# Editing a minibinder against Rhizoctonia solani IML2

The target is the mitochondrial outer membrane protein IML2 from Rhizoctonia solani.

Target sequence, possibly a single domain: MWVVPLTVWNTHCRITPTIARAHIENLIVLSPPVITGSTSIPAVENPELDTVDELVVRDLLLGILYRATGDYALSRKYLEAVPLRETEVEGKWTAQVAKFELAVLDLRQVAHEPNSARDKWQAAFKAANGHLDQAAARSNANVDLSSRLDSRIMLLRDEIEVKSQALGLK

Starting binder: GLEAIMQEARDLIAEVERDGGPSEAQMDRAEDILERLAEAQKEEPRRPSLEFLRIVPQLIMILQPN

The predicted pose of the binder on its target:
């Protein structure tokens, strides 16, 4: 029973929408500029001004920040873009983190939609576990944040299991 | 200014890594620093640096649950 519980999901983030919007404003000035409200991510026009590594980190941050503002479609677009450029960047940690953050998004989105049926929850748990598998497959000694991320993956899998049982899906 | 706040962030990140995870007080500090970074970066004539782009995700990770 989930009378209290939106704050007990291990997907809850302490970043307020106000702080998130302020960081979004600072990040959209990187070249090429991001059109606010657009679901398209523009191609890099001037790589000498902003490197692929910088733009991939910007996309990761925008994905996390748009999730914090509740703009879930934009969040997913930016997070999904990150692994697509994994072979182009030196900072391989970005794809690992993006996969983890996609799992968080899968759960956050279904939790905040009204009238989510059991099959929507089941699909979200399956999608989230798939993204967590992809994040775990990227665990490596040379990744920043890797040890903390491995712990977070384990905790989120445990949370999914508990909630699947609470909803009668297992 | 911005560089001073960036140094506060680096110090907090190192502290959290040494401690093996953030305390509630360290999460309060990370939230304060993240807000102040946004305000300070807004006043900068230049776009965010690579260092800024590396620091902000680490602060966000401190603010997420275990």
């Amino acid at each position: 029973m989930w009378v209290v519980p939106l704050t007990v999901w291990n997907t809850h983030c302490r970043i307020t929408p106000t702080i998130a919007r302020a960081h979004i404003e600072n990040l959209i000035v990187l070249s090429p500029p991001v059109i606010t409200g657009s679901t398209s991510i523009p191609a890099v026009e001037n790589p000498e001004l902003d490197t692929v590594d910088e733009l991939v980190v910007r996309d990761l941050l925008l994905g996390i920040l748009y999730r914090a503002t509740g703009d879930y479609a934009l969040s997913r677009k930016y997070l999904e873009a990150v692994p697509l450029r994994e072979t182009e960047v030196e900072g391989k940690w970005t794809a690992q983190v993006a996969k983890f953050e996609l799992a968080v998004l899968d759960l956050r989105q279904v939790a905040h939609e009204p009238n989510s049926a059991r099959d929507k929850w089941q699909a979200a748990f399956k999608a989230a576990n798939g993204h967590l598998d992809q994040a775990a497959a990227r665990s490596n000694a040379n990744v920043d944040l890797s040890s903390r991320l491995d712990s977070r993956i384990m905790l989120l899998r445990d949370e999914i299991e508990v909630k699947s049982q609470a909803l009668g899906l297992k | 200014g911005l560089e001073a706040i960036m140094q506060e962030a680096r110090d907090l990140i190192a502290e959290v890594e040494r401690d093996g995870g953030p305390s509630e007080a360290q999460m309060d500090r990370a939230e304060d620093i993240l807000e102040r970074l946004a305000e300070a970066q807004k006043e900068e004539p230049r776009r965010p640096s690579l260092e800024f782009l590396r620091i902000v995700p680490q602060l966000i990770m401190i603010l997420q649950p275990n």

All structures and outcomes here are computed predictions, not experimental measurements.

## 1. M61F+Q64S

M61F+Q64S ranks better than the starting binder and becomes the baseline. On binder helix 3, Met61 lies against the target's Arg152, whereas Phe61 reaches the target's Val97 and Leu145. In the binder's tail, Ser64 gives up the hydrogen bond Gln64 makes to that arginine. An aromatic ring finding hydrophobic partners is a plausible gain, but the two edits cannot be credited separately.

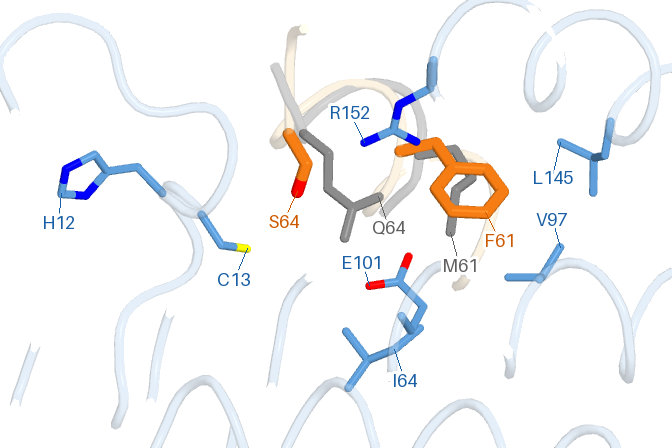
M61F+Q64S, with old side chains gray, new ones orange, and target residues including Val97, Leu145 and Arg152 blue. These views use one predicted model apiece and draw its polar contacts as dashes; some don't hold up in repeat predictions, and the text doesn't count them.

## 2. P57Y

P57Y is predicted to improve binding and is carried forward into the baseline. In helix 3, proline contacts the target's Leu61, while tyrosine reaches the target's Ile64, Trp93, Val97 and Leu145. The large ring probably fills a hydrophobic patch that proline cannot, and restoring a backbone NH may also help the helix. In this model, the binder's Phe61 rests against target Arg148 and Arg152.

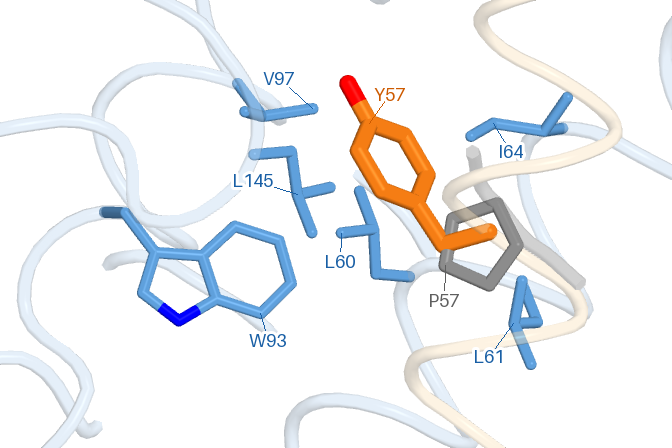
P57Y among target Leu61, Ile64, Trp93, Val97 and Leu145.

## 3. E35L

With E35L the design ranks about level with the baseline, which keeps its glutamate. Either side chain on helix 2 leans on the target's Ile19. Leucine looks the more natural partner for isoleucine, but glutamate's methylene groups may already supply what this contact needs.

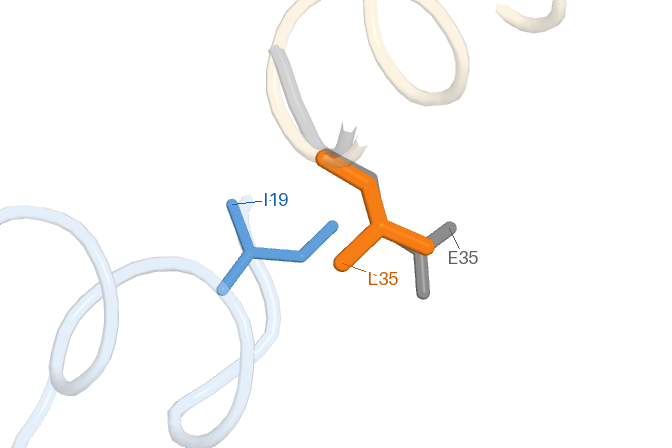
E35L beside target Ile19.

## 4. G21A

G21A leaves predicted binding essentially unchanged and is set aside. This position, in the loop between binder helices 1 and 2, only grazes the target's Arg148. The added methyl group brings no firmer contact.

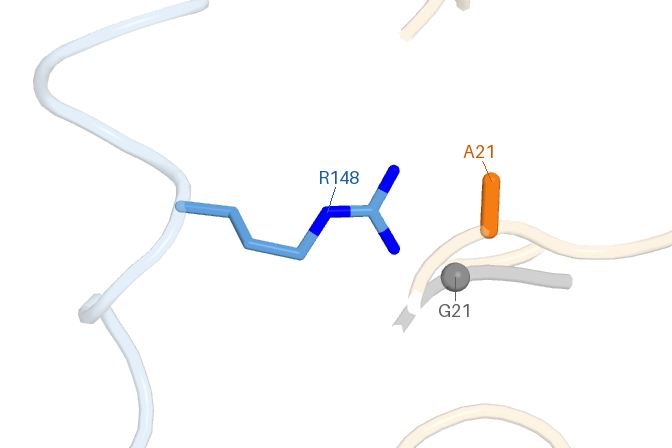
G21A with target Arg148.

## 5. Q58N

Q58N ranks about the same, so the baseline stands. The shorter amide on helix 3 trades contact with the target's Leu145 for a hydrogen bond to neighbouring Asp144, and binder Arg47 gains a salt bridge with target Glu54. The gains and the loss may roughly cancel.

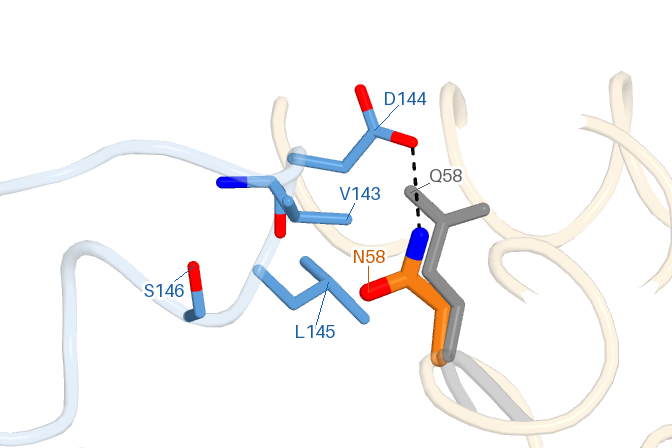
Q58N alongside target Asp144 and Leu145.

## 6. E17N

E17N makes no clear difference to the ranking and is not kept. On helix 1, glutamate skims the target's Leu145 and asparagine skims the target's Arg148. With so little contact either way, the charge seems unimportant.

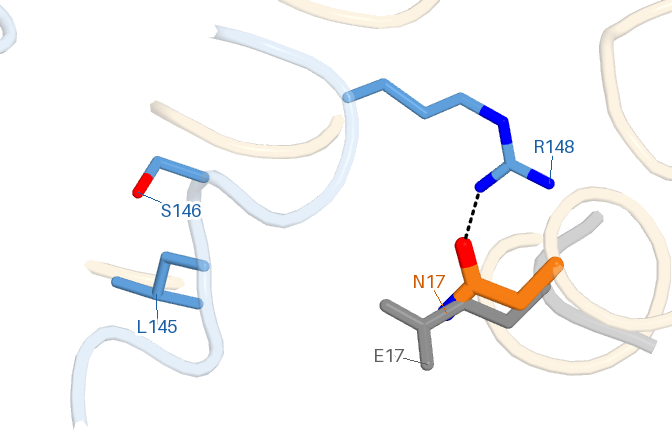
E17N with target Leu145, Ser146 and Arg148.

## 7. E17S+N66V

The pair E17S+N66V is predicted to bind much like the baseline, which stays in place. Binder Ser17 has no consistent partner. At the C terminus, valine replaces a loosely engaged asparagine, touching the target's Leu155 and making a backbone hydrogen bond to the target's Arg152. Chain ends are often mobile, which may limit the value of such contacts.

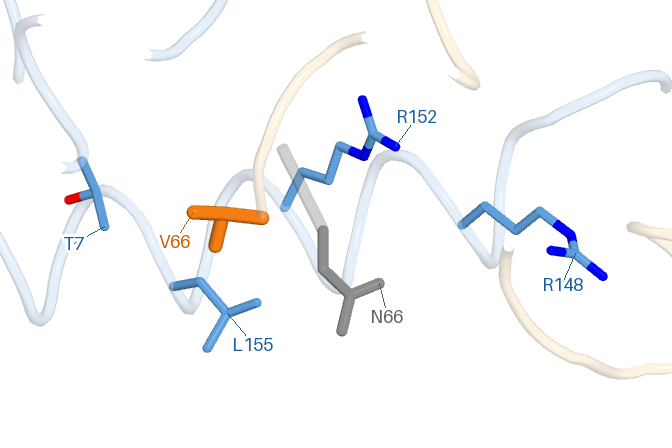
N66V with target Arg148, Arg152 and Leu155.

## 8. D28E+R54I

D28E+R54I ranks on a par with the baseline, and neither edit is retained. Both sites lose a salt bridge: binder Asp28 on helix 2 with target Arg14, and binder Arg54 on helix 3 with target Asp144. The new isoleucine meets the target's Trp93, and binder Arg47 pairs with target Glu54. These contacts may compensate, or the lost bridges may simply be worth little.

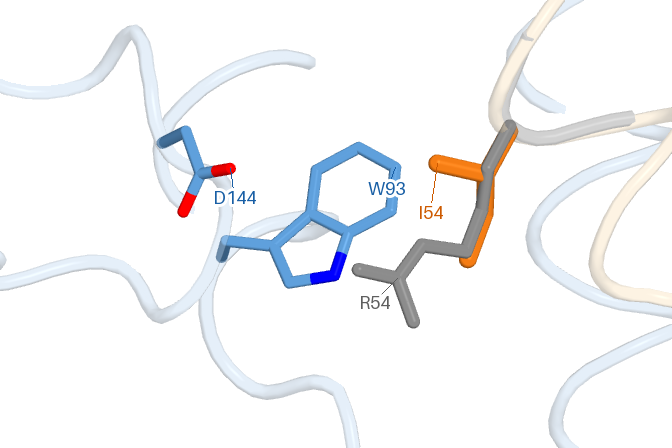
R54I with target Trp93 and Asp144.

## 9. D28N+A38V

After D28N+A38V, both on helix 2, the ranking is much the same and the baseline holds. Binder Asn28 forms a hydrogen bond to target Arg14 in place of a salt bridge. Binder Val38 keeps alanine's contacts with target Ala22, His23 and Asn26, and adds packing against the last. Together, a neutral amide and a bulkier side chain are accommodated without evident benefit.

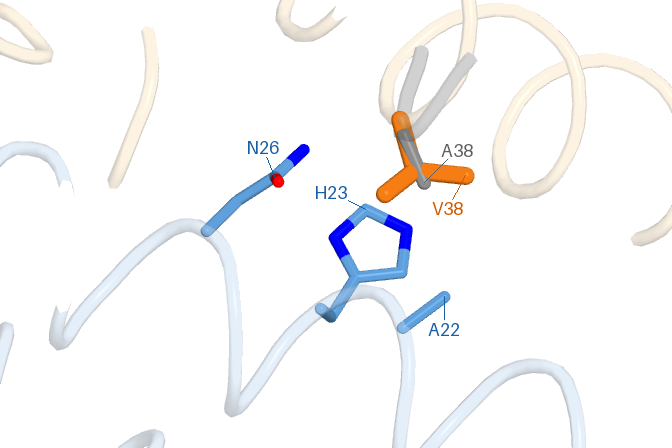
A38V beside target Ala22, His23 and Asn26.

## 10. L50N

L50N is predicted to impair binding, so leucine stays. At the start of helix 3, Leu50 lies across the target's Asp53 and Glu54, with a backbone hydrogen bond to the latter. Asparagine retains only the packing against that glutamate. Other contacts shift too, with binder Leu53 losing target Val57. Although its partners are acidic, leucine probably covers their nonpolar portions and seats the helix better than a polar amide does.

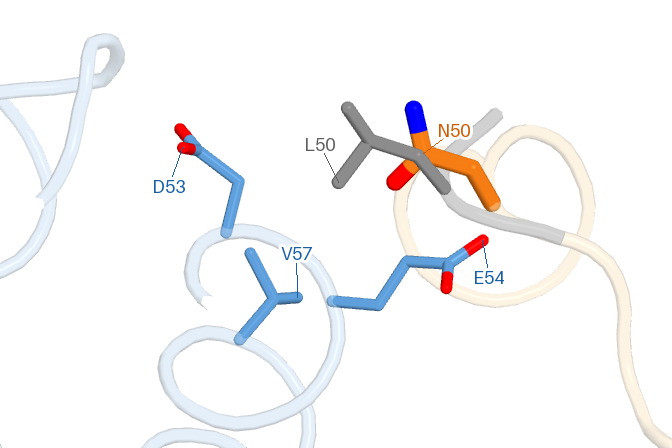
L50N with target Asp53, Glu54 and Val57.

## 11. S49D

S49D ranks roughly even with the baseline and is dropped. In the loop before helix 3, both serine and aspartate only brush the target's Glu54. The two acids could repel, but they appear too loosely associated for it to matter.

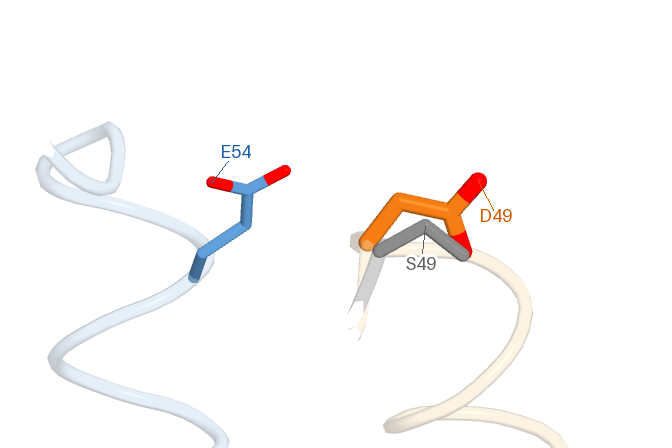
S49D near target Glu54.

## 12. E35R+R46E

E35R+R46E has no appreciable effect on predicted binding, leaving the baseline as it is. Binder Arg35 still rests on target Ile19, and binder loop position 46 remains at the fringe of target Leu30. Glutamate, leucine and arginine all make the contact from position 35, suggesting that it relies on the side chain's carbons more than its charge.

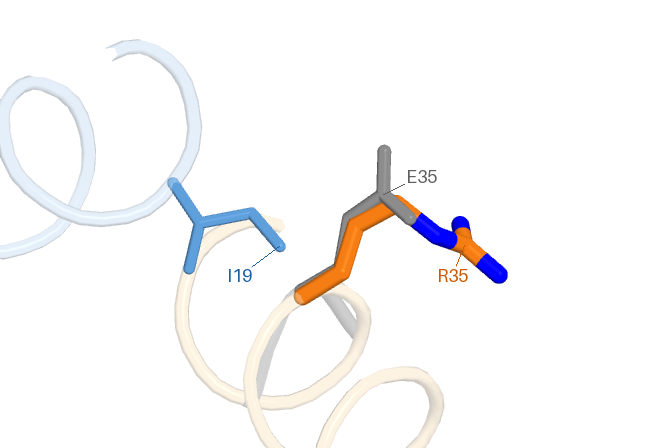
E35R next to target Ile19.

## 13. P22Y

The P22Y design ranks about the same and is not adopted. Proline in the binder's first loop has no stable target contact, while tyrosine reaches the target's Arg152 with a hydrogen bond. A peripheral bond like this may do little more than replace one to water.

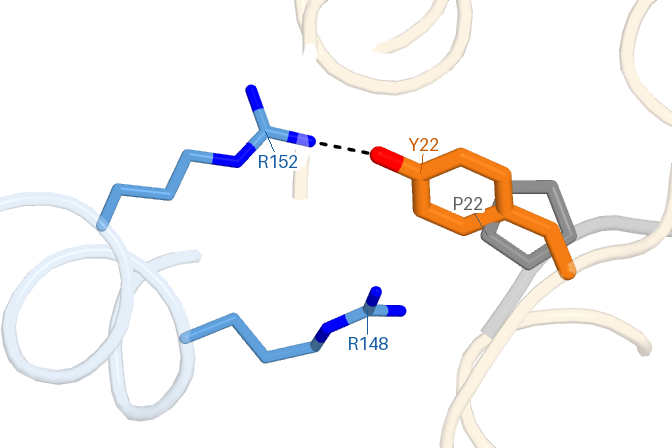
P22Y with target Arg148 and Arg152.

## 14. P22L+P65E

P22L+P65E is predicted to be neutral for binding, and both prolines remain in the baseline. Binder Leu22 finds no lasting partner. In the tail, Pro65 lies along the target's Asn10, Thr11 and His12, whereas Glu65 lies against target Arg152. Two backbone hydrogen bonds to that arginine disappear, while new contacts form elsewhere. The tail seems to have more than one comparable arrangement.

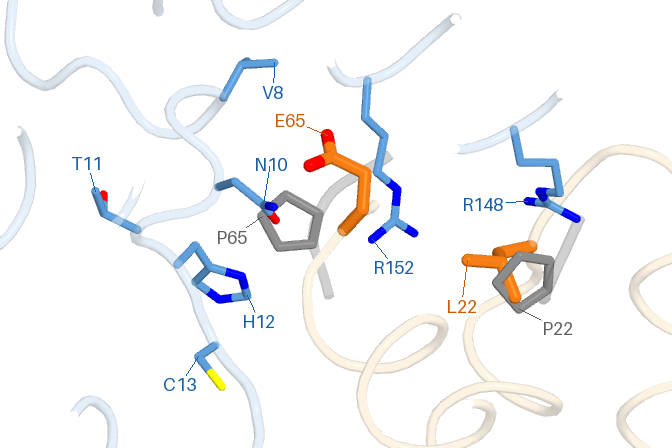
P22L+P65E with target Asn10, Thr11, His12, Arg148 and Arg152.

## 15. Q58R

With Q58R the ranking hardly moves, and glutamine is kept. Arginine on helix 3 gives up the contact with target Leu145 and makes only glancing contact with target Asp144. Despite the opposite charges, no salt bridge appears.

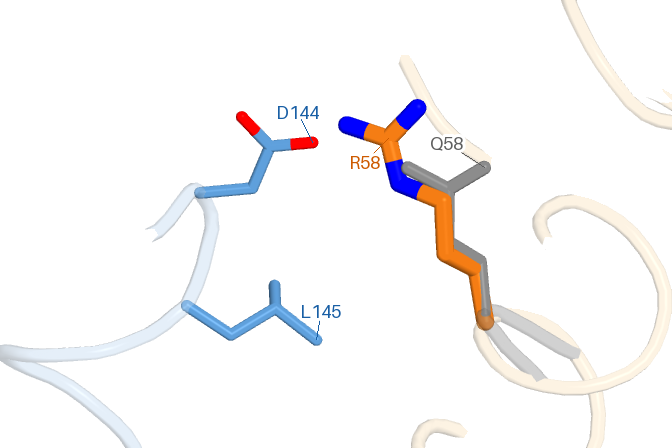
Q58R near target Asp144 and Leu145.

## 16. L50R

L50R ranks worse than the baseline and is discarded. Arginine forms a hydrogen bond to target Thr51 and still touches target Glu54, but loses leucine's backbone bond to that residue and its contact with target Asp53. Binder Gln41 also leaves target Leu30, as it does with L50N. Leucine's fit apparently counts for more here than a complementary charge.

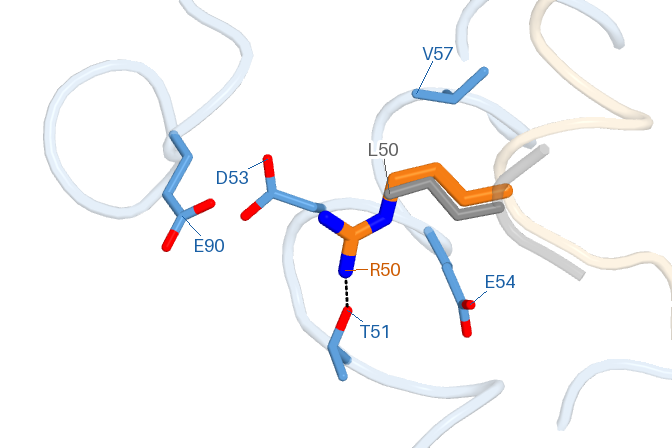
L50R among target Thr51, Asp53, Glu54 and Val57.

## 17. P45S+Q58V

For P45S+Q58V, predicted binding is about unchanged, so neither edit goes forward. Binder loop position 45 loses a faint contact with target Leu30, and binder Val58 touches target Leu145 as glutamine does. Position 58 shows no clear preference among glutamine, asparagine, arginine and valine.

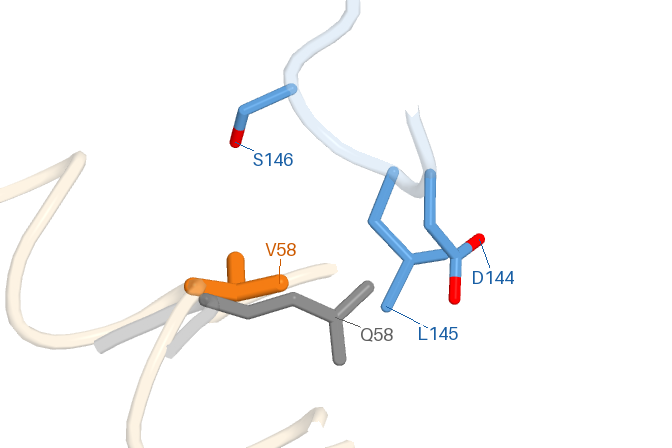
Q58V with target Asp144, Leu145 and Ser146.

## 18. F61T

F61T ranks about equal to the baseline, which retains phenylalanine. Threonine loses the ring's packing against target Arg148 and Arg152, and the backbone hydrogen bond moves from the latter to the former. Contacts gained elsewhere, including binder Arg47 with target Glu54, may compensate. With binder Tyr57 occupying the hydrophobic patch, a ring at position 61 appears dispensable.

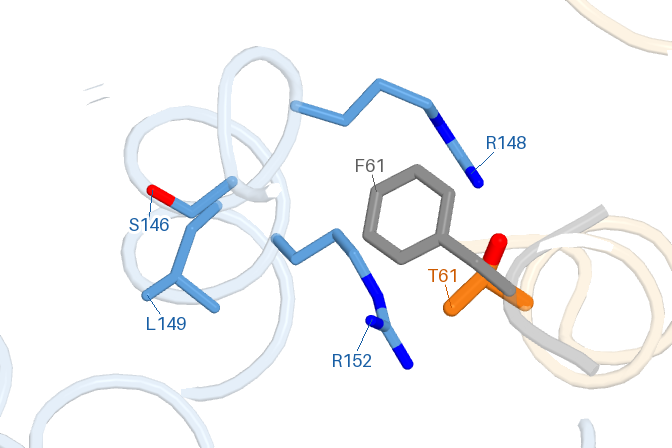
F61T with target Arg148, Leu149 and Arg152.

## The final design and what the target favors

The best design is design 2, carrying P57Y+M61F+Q64S. It ranks far better than the start, and its interface is predicted with confidence.

Final sequence: GLEAIMQEARDLIAEVERDGGPSEAQMDRAEDILERLAEAQKEEPRRPSLEFLRIVYQLIFILSPN

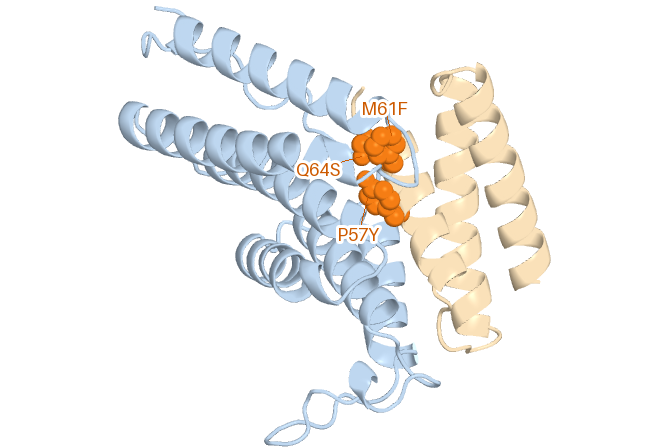
The final complex, with the target pale blue, the binder pale orange, and the side chains of P57Y+M61F+Q64S as orange spheres.

The predictions favor a largely hydrophobic face on binder helix 3. The clearest evidence is for tyrosine over proline at position 57, against target Ile64, Trp93, Val97 and Leu145, and for leucine at position 50, across target Asp53 and Glu54. Binder Leu53, Val56 and Ile60 complete this face, though no edit tests them. Phe61 and Ser64 help as a pair in the starting binder, but threonine serves about as well at 61 once Tyr57 is present.

On helix 2, the models place binder Leu34 and Ala38 against the target surface around His23, and binder Glu24, Asp28 and Glu31 around target Arg14. Acids suit that arginine, although designs without the salt bridge from position 28 hold their rank.

The edits to avoid, by these predictions, are polar or charged replacements for binder Leu50, such as asparagine and arginine. Binder positions 35 and 58 accept varied side chains, and extra hydrogen bonds from the first loop or the chain's end bring no clear predicted gain in binding.